# Designing a minibinder against Aliidiomarina CinA

The site on the damage-inducible protein CinA from Aliidiomarina poses a mixed chemical problem. Helical leucines lie among charged and polar side chains, and neighbouring loops expose backbone groups, so a binder has to cover nonpolar surface without stranding hydrogen-bonding partners. All structures here are computed, and every effect on binding is a prediction drawn from them, with nothing measured.

Target sequence, possibly a single domain of the protein: MTAQKIPAITDSVAKLAEQLQAKDWLLATAESCTGGGVACACTDRPGSSAWFQGSVVSYSNQVKTDVLGVADVVLEQHGAVSVECAQAMARGAQLLLQTAVAVSTTGVAGPDGGTRAKPVGMVCFGFAIGKKLYSDIQYFNGDRQQIRAQACAHALAKLSFYLSEK

Starting minibinder, 80 residues: DEKKEAIEILEEIKAAVEEALEEDDDREYQILLSNIKQILKRVRRRPGGSLTNFDMRLVEFLVRYFENDDDDEFAEIFRR

Folding the sequences together gives this model.
Amino acid sequence: MTAQKIPAITDSVAKLAEQLQAKDWLLATAESCTGGGVACACTDRPGSSAWFQGSVVSYSNQVKTDVLGVADVVLEQHGAVSVECAQAMARGAQLLLQTAVAVSTTGVAGPDGGTRAKPVGMVCFGFAIGKKLYSDIQYFNGDRQQIRAQACAHALAKLSFYLSEK
Amino acid sequence: DEKKEAIEILEEIKAAVEEALEEDDDREYQILLSNIKQILKRVRRRPGGSLTNFDMRLVEFLVRYFENDDDDEFAEIFRR
Repeated sequence: MTAQKIPAITDSVAKLAEQLQAKDWLLATAESCTGGGVACACTDRPGSSAWFQGSVVSYSNQVKTDVLGVADVVLEQHGAVSVECAQAMARGAQLLLQTAVAVSTTGVAGPDGGTRAKPVGMVCFGFAIGKKLYSDIQYFNGDRQQIRAQACAHALAKLSFYLSEK
Repeated sequence: DEKKEAIEILEEIKAAVEEALEEDDDREYQILLSNIKQILKRVRRRPGGSLTNFDMRLVEFLVRYFENDDDDEFAEIFRR
């Protein structure tokens, strides 16, 4: 785990379970670089079916376009690792899984695949909450497993933050 | 028929979004336009004159998005 700025993932899941159930809302996820890790963290909590709807692991660009409705031009102009793609992924999951809330992850977990503009450790997040869309970019340190774990923890912590302000 | 009605609704929403984008470039509306086009393609490909419940709920999402200004009111369609 990197810096102590990211809450423990189990604490974020517990808080999200409370926040979502208070509104009788469901959560959907759209995951690329985290490969299902966000969904796994959610479902690790017993009783998660009360607030967790499901996930699309959109690892390939084809799944992003065909399943989540990410426009081809977004992938062509901004690439898959972009806030533009992340927001479209989150809205697509929200629509497809019919939930009030969705969160997405797309990034470079490494060890290969980074560029100067999009280095290993860069992860973009999308958040669809009702009609609102949010995005975030983080640059995580560590190996592939550590980057993926931090991305999962951040996605859920940041989602909880946005839900506290609504 | 159900399919024809859904297509008419989606085309009306699409036109409204396109008009709004002519006046004010909005990333959320650009994403929504992409979703509308994808749903139209899916609906048009359905055989016959009826839609699945899933397809109808996709249309309902878009209708409710534009009918409701309040996030809480919009989100009510997703309550268990």

The binder faces the target with helices 2, 3 and 4. Every substitution is in the binder, and each variant is built on and compared with the reference, meaning the best design so far.

1. With glycine in place of Ser34 and leucine in place of Ala75, predicted affinity rises, and this variant becomes the reference. On helix 2, Gly34 gives up serine's hydrogen bond to the backbone of target Gly69. On helix 4, Leu75 keeps alanine's contact with target Trp25 and also reaches Ala100 and Gly130. Fuller nonpolar packing is a plausible cause, though the two substitutions are not tested apart.

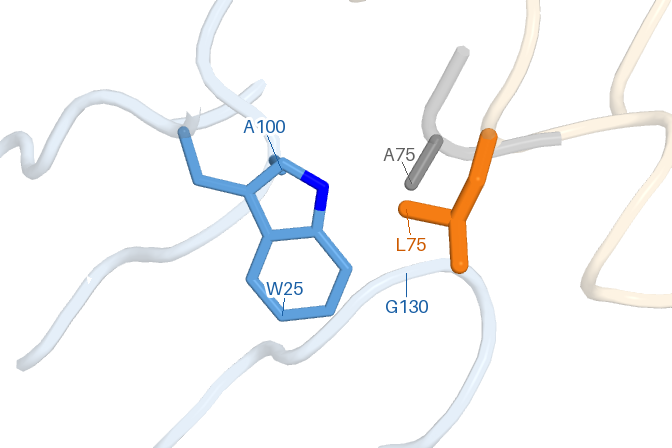
Leucine in place of Ala75 beside target Trp25, Ala100 and Gly130, with the old side chain gray, the new one orange and target residues blue. Only one of the repeated predictions is pictured each time, with dashes for its possible hydrogen bonds; the text goes by what most predictions agree on, which may be fewer bonds.

2. Leucine in place of Phe74 weakens the modelled interaction. The helix 4 phenylalanine lies against target Gly130 and Lys131, whereas leucine touches only the lysine. Glycine leaves its backbone exposed, which probably suits a flat ring better than a branched chain. Binder Phe78 also loses target Ala100, and new contacts with target Gln98 do not compensate.

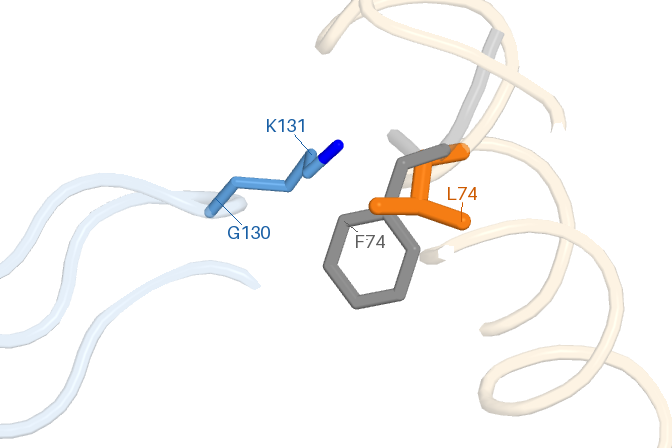
Leucine in place of Phe74, with target Gly130 and Lys131.

3. Histidine in place of Tyr65 makes predicted affinity fall sharply. From helix 3, tyrosine rests against target Lys131 and hydrogen-bonds to it through its own backbone. Histidine only grazes that loop, perhaps because it is too short and polar to lie along the lysine's carbon chain.

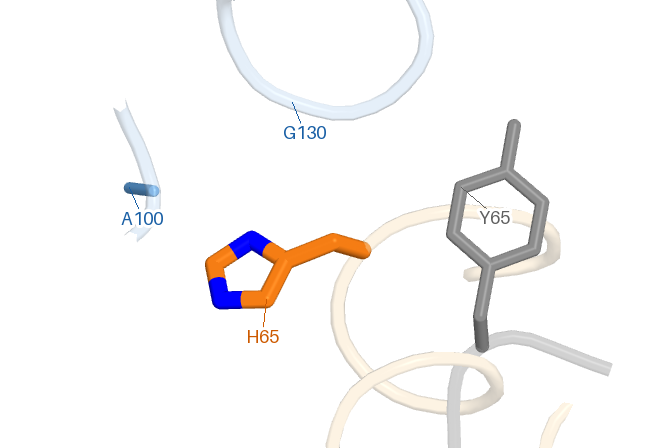
Histidine in place of Tyr65 near target Ala100 and Gly130, with the old binder laid onto the new pose.

4. With serine in place of Asp71, the modelled interaction gets much weaker. The helix 4 aspartate sits against target Gly130 and Lys131 and hydrogen-bonds to the latter's backbone. Serine makes no lasting contact, suggesting that a polar group here needs more reach.

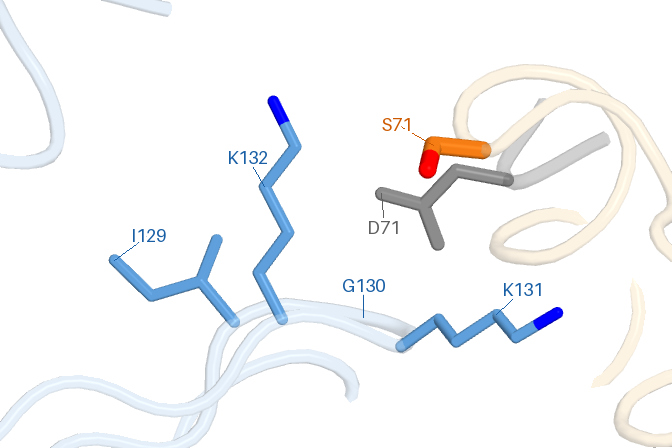
Serine in place of Asp71, with target Ile129, Gly130, Lys131 and Lys132.

5. Phenylalanine in place of Leu75 brings a large fall in predicted affinity. The ring keeps leucine's partners on the target, Trp25, Ala100 and Gly130, and adds Ile129. However, binder Asp71 loses its hydrogen bond to target Lys131, and binder Ile39 leaves target Leu95. The extra bulk may push the binder out of position.

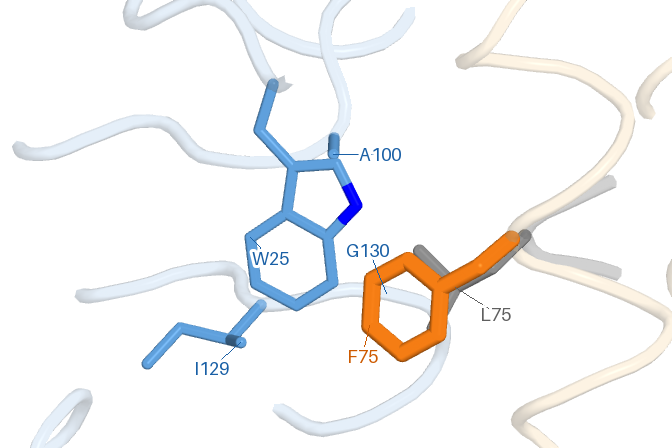
Phenylalanine in place of Leu75, with target Trp25, Ala100, Ile129 and Gly130.

6. Tryptophan in place of Phe54 strengthens the modelled interaction and is carried forward. On helix 3, phenylalanine simply touches target Leu96. Tryptophan hydrogen-bonds to that residue's backbone and lies against Leu97 and Gln98, while binder Leu58 picks up the contact with Leu96. An indole offers both a broad face and an NH donor, which likely suits the free carbonyls at the end of this target helix.

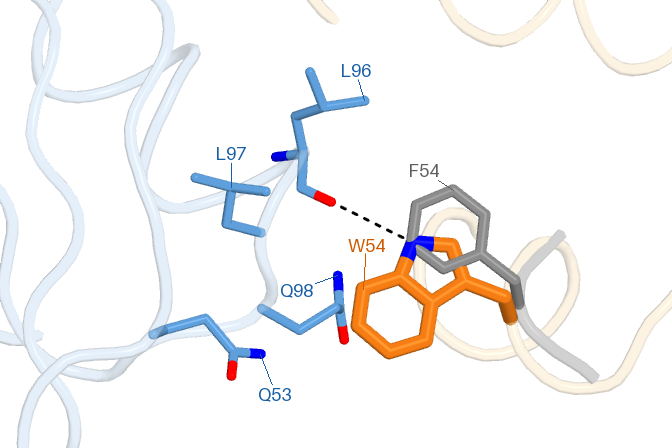
Tryptophan in place of Phe54, with target Gln53, Leu96, Leu97 and Gln98.

7. With serine in place of Asn35 and isoleucine in place of Arg57, predicted affinity falls steeply. Asparagine on helix 2 leans on target Leu95, which serine hardly reaches, while isoleucine on helix 3 preserves arginine's contact with target Gln98. Binder Ile39 and Leu58 lose target Leu95 and Leu96 respectively, and binder Tyr65 loses a hydrogen bond it makes to target Arg91 in the reference. Looser packing around the target leucines is a likely cause, but either substitution could be responsible.

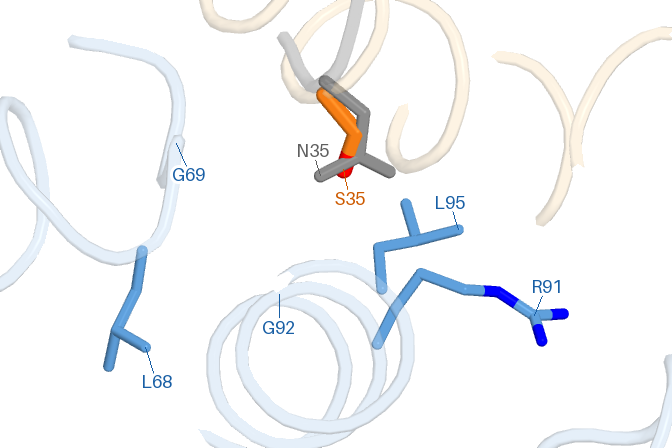
Serine in place of Asn35, with target Leu68, Gly69, Arg91, Gly92 and Leu95.

8. Alanine in place of Arg64 leaves the modelled interaction weaker. Neither residue at this helix 3 position touches the target consistently. The effect appears indirect: the neighbouring binder Tyr65 loses both its packing and its hydrogen bond with target Arg91, so Arg64 may help to position it.

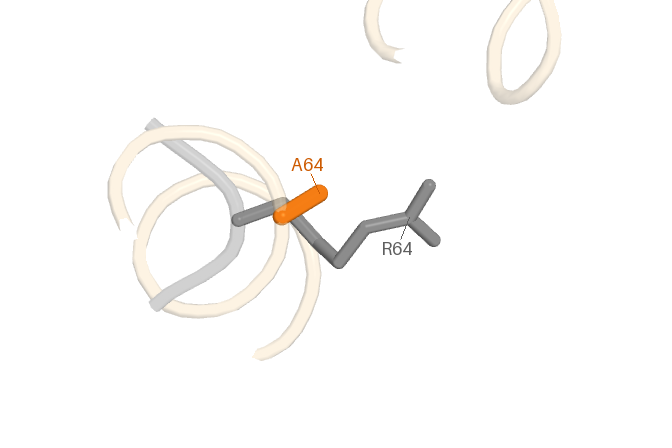
Alanine in place of Arg64, with no target residue close enough to be drawn.

9. Methionine in place of Leu62 together with asparagine in place of Asp71 leaves predicted affinity about level, and the reference stays. Methionine on helix 3 touches target Leu95 as leucine does. Asparagine lacks the salt bridge that aspartate makes to target Lys166 in this reference, but it keeps the hydrogen bond to the Lys131 backbone and adds another to that of Ile129. Backbone recognition seems more important here than charge, although the paired substitutions could offset each other.

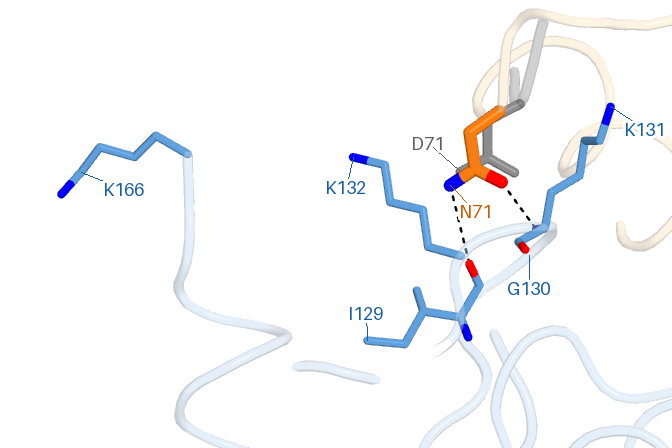
Asparagine in place of Asp71, with target Ile129, Gly130, Lys131, Lys132 and Lys166.

10. With isoleucine in place of Leu58 and glutamate in place of Leu62, the modelled interaction weakens greatly. Both helix 3 leucines cover target Leu95. Ile58 keeps target Leu95 and Gln98 but misses Leu96, and Glu62 scarcely touches Leu95. A carboxylate is costly to bury beside leucine, although the changed shape at position 58 may contribute too.

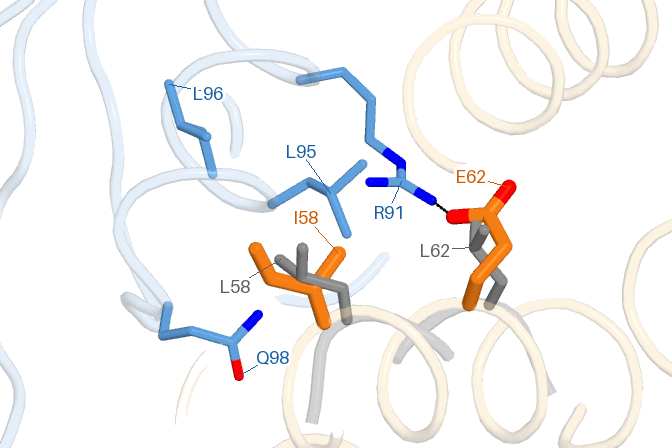
Isoleucine in place of Leu58 and glutamate in place of Leu62, with target Arg91, Leu95, Leu96 and Gln98.

11. Threonine in place of Asn35, aspartate in place of Leu58 and tyrosine in place of Phe61 together cause a steep fall in predicted affinity. Thr35 trades target Leu95 for a hydrogen bond to the Gly69 backbone, and Asp58 only brushes target Leu95 and Leu96. Tyr61 on helix 3 gains a hydrogen bond to target Gln94 but leaves Arg91, and binder Trp54 loses its bond to target Leu96. The new polar contacts apparently cannot replace the cover over the leucines, though no single substitution can be blamed.

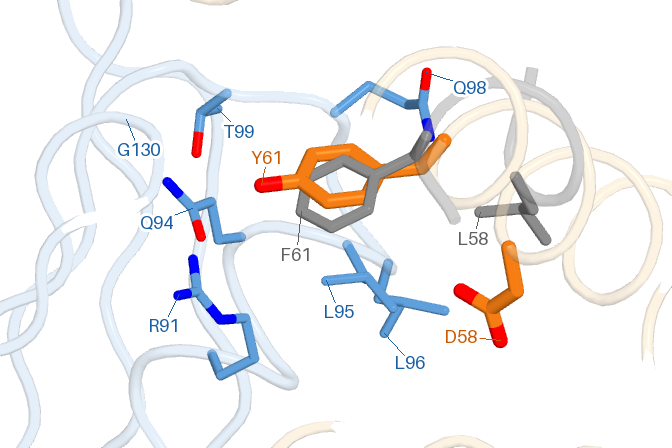
Tyrosine in place of Phe61 and aspartate in place of Leu58, with target Arg91, Gln94, Leu95, Leu96, Gln98, Thr99 and Gly130.

12. With leucine in place of Ile39, lysine in place of Trp54 and arginine in place of Tyr65, the modelled interaction is far weaker. No reliable pose emerges, so the new contacts are unknown. The original residues touch target Leu95, Leu96 to Gln98, and Arg91 and Lys131, respectively. Losing the indole or bringing arginine close to positive target residues could each be harmful.

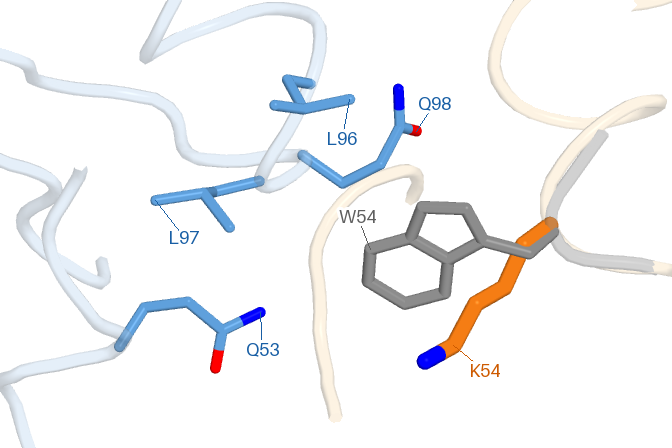
Lysine in place of Trp54 near target Gln53, Leu96, Leu97 and Gln98, with the variant laid onto the earlier design's pose.

13. Leucine in place of Gln38 raises predicted affinity, giving a new reference. On helix 2, glutamine hydrogen-bonds to the backbone of target Val67 and touches Gly69, while leucine keeps only the Gly69 contact. The contacts alone do not explain the gain. Leucine may be easier to bury, or may steady the binder's helix.

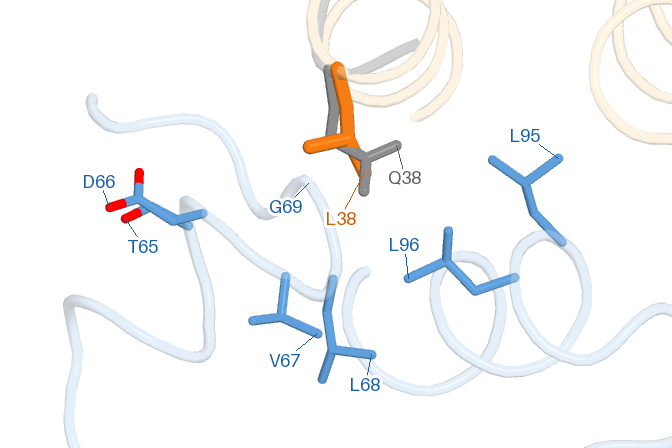
Leucine in place of Gln38, with target Thr65 to Gly69, Leu95 and Leu96.

14. With glutamine in place of Phe61, isoleucine in place of Asp71 and methionine in place of Arg80, predicted affinity falls a long way. The binder's placement is too uncertain to assign new contacts. In the reference, Phe61 covers target Arg91, Gln94 and Leu95, Asp71 bonds to the target Lys131 backbone, and the terminal Arg80 touches target Leu26. Glutamine offers less nonpolar surface and isoleucine's side chain cannot hydrogen-bond, but the individual effects are unresolved.

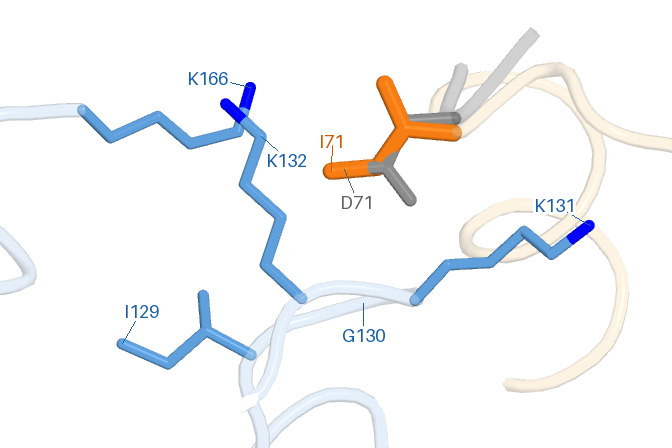
Isoleucine in place of Asp71, with target Ile129, Gly130, Lys131, Lys132 and Lys166.

15. With leucine in place of Arg27, isoleucine in place of Asn68 and lysine in place of Arg79, the modelled interaction gets stronger, and all three are kept. Leu27 on helix 2 still touches target Glu84, without arginine's salt bridge to it or hydrogen bond to Gln87. In the binder's loops, position 68 keeps its backbone bond to target Lys131, and position 79 still has no stable contact. Binder Gln30 newly meets target Val73. The source of the gain is unclear, but the salt bridge appears dispensable.

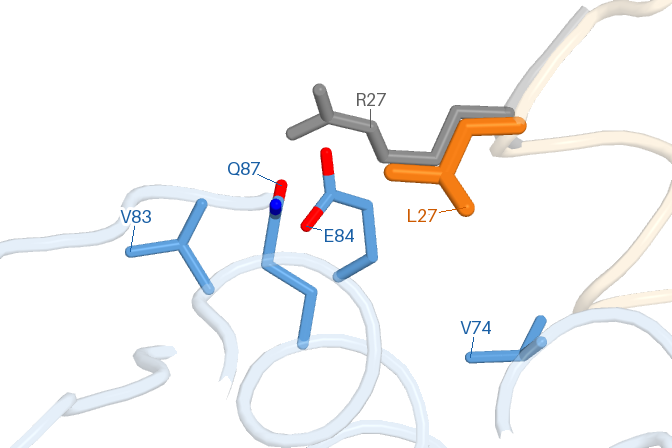
Leucine in place of Arg27, with target Val74, Val83, Glu84 and Gln87.

16. Methionine in place of Tyr65 leaves predicted affinity essentially unchanged, so tyrosine stays. Methionine lacks the hydrogen bond to target Arg91 but retains the packing on Arg91 and Lys131 and the backbone bond to Lys131. Set beside the histidine variant, this suggests that nonpolar reach matters more than a ring or a hydroxyl.

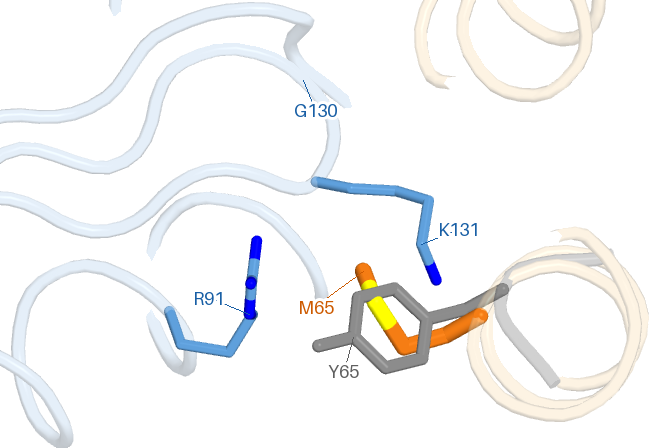
Methionine in place of Tyr65, with target Arg91, Gly130 and Lys131.

The best design overall is variant 15, which has a confidently modelled interface and much higher predicted affinity than the start. It carries Leu27, Gly34, Leu38, Trp54, Ile68, Leu75 and Lys79.

Final sequence: DEKKEAIEILEEIKAAVEEALEEDDDLEYQILLGNIKLILKRVRRRPGGSLTNWDMRLVEFLVRYFEIDDDDEFLEIFKR

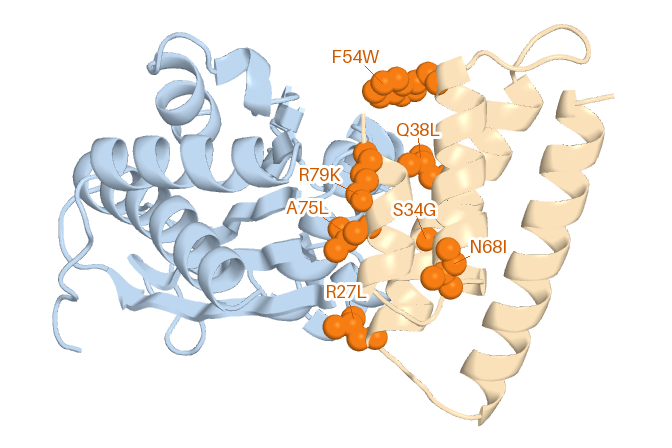
The whole final complex, with the target pale blue, the binder pale orange and side chains that differ from the start as orange spheres.

## What the predictions favor

Around target Leu95 and Leu96, the predictions favor close, largely nonpolar cover from binder Asn35, Ile39, Leu58, Phe61 and Leu62, with Trp54 bonding to the backbone at the end of the target helix. Leucine is preferred to glutamine at nearby binder position 38. Variants that put acidic or shorter polar residues over this patch fare badly, although all carry more than one substitution.

At the target's Gly130 and Lys131 loop, the models favor a long, mostly nonpolar residue at binder position 65 (tyrosine or methionine), aspartate or probably asparagine at 71, and phenylalanine at 74. Leucine suits position 75, against target Trp25, and Arg64 is worth retaining despite its lack of direct contact. The substitutions to avoid here are histidine at 65, serine at 71, leucine at 74 and phenylalanine at 75. Overall, fitted packing and hydrogen bonds to the target's backbone appear to matter more for predicted affinity than salt bridges.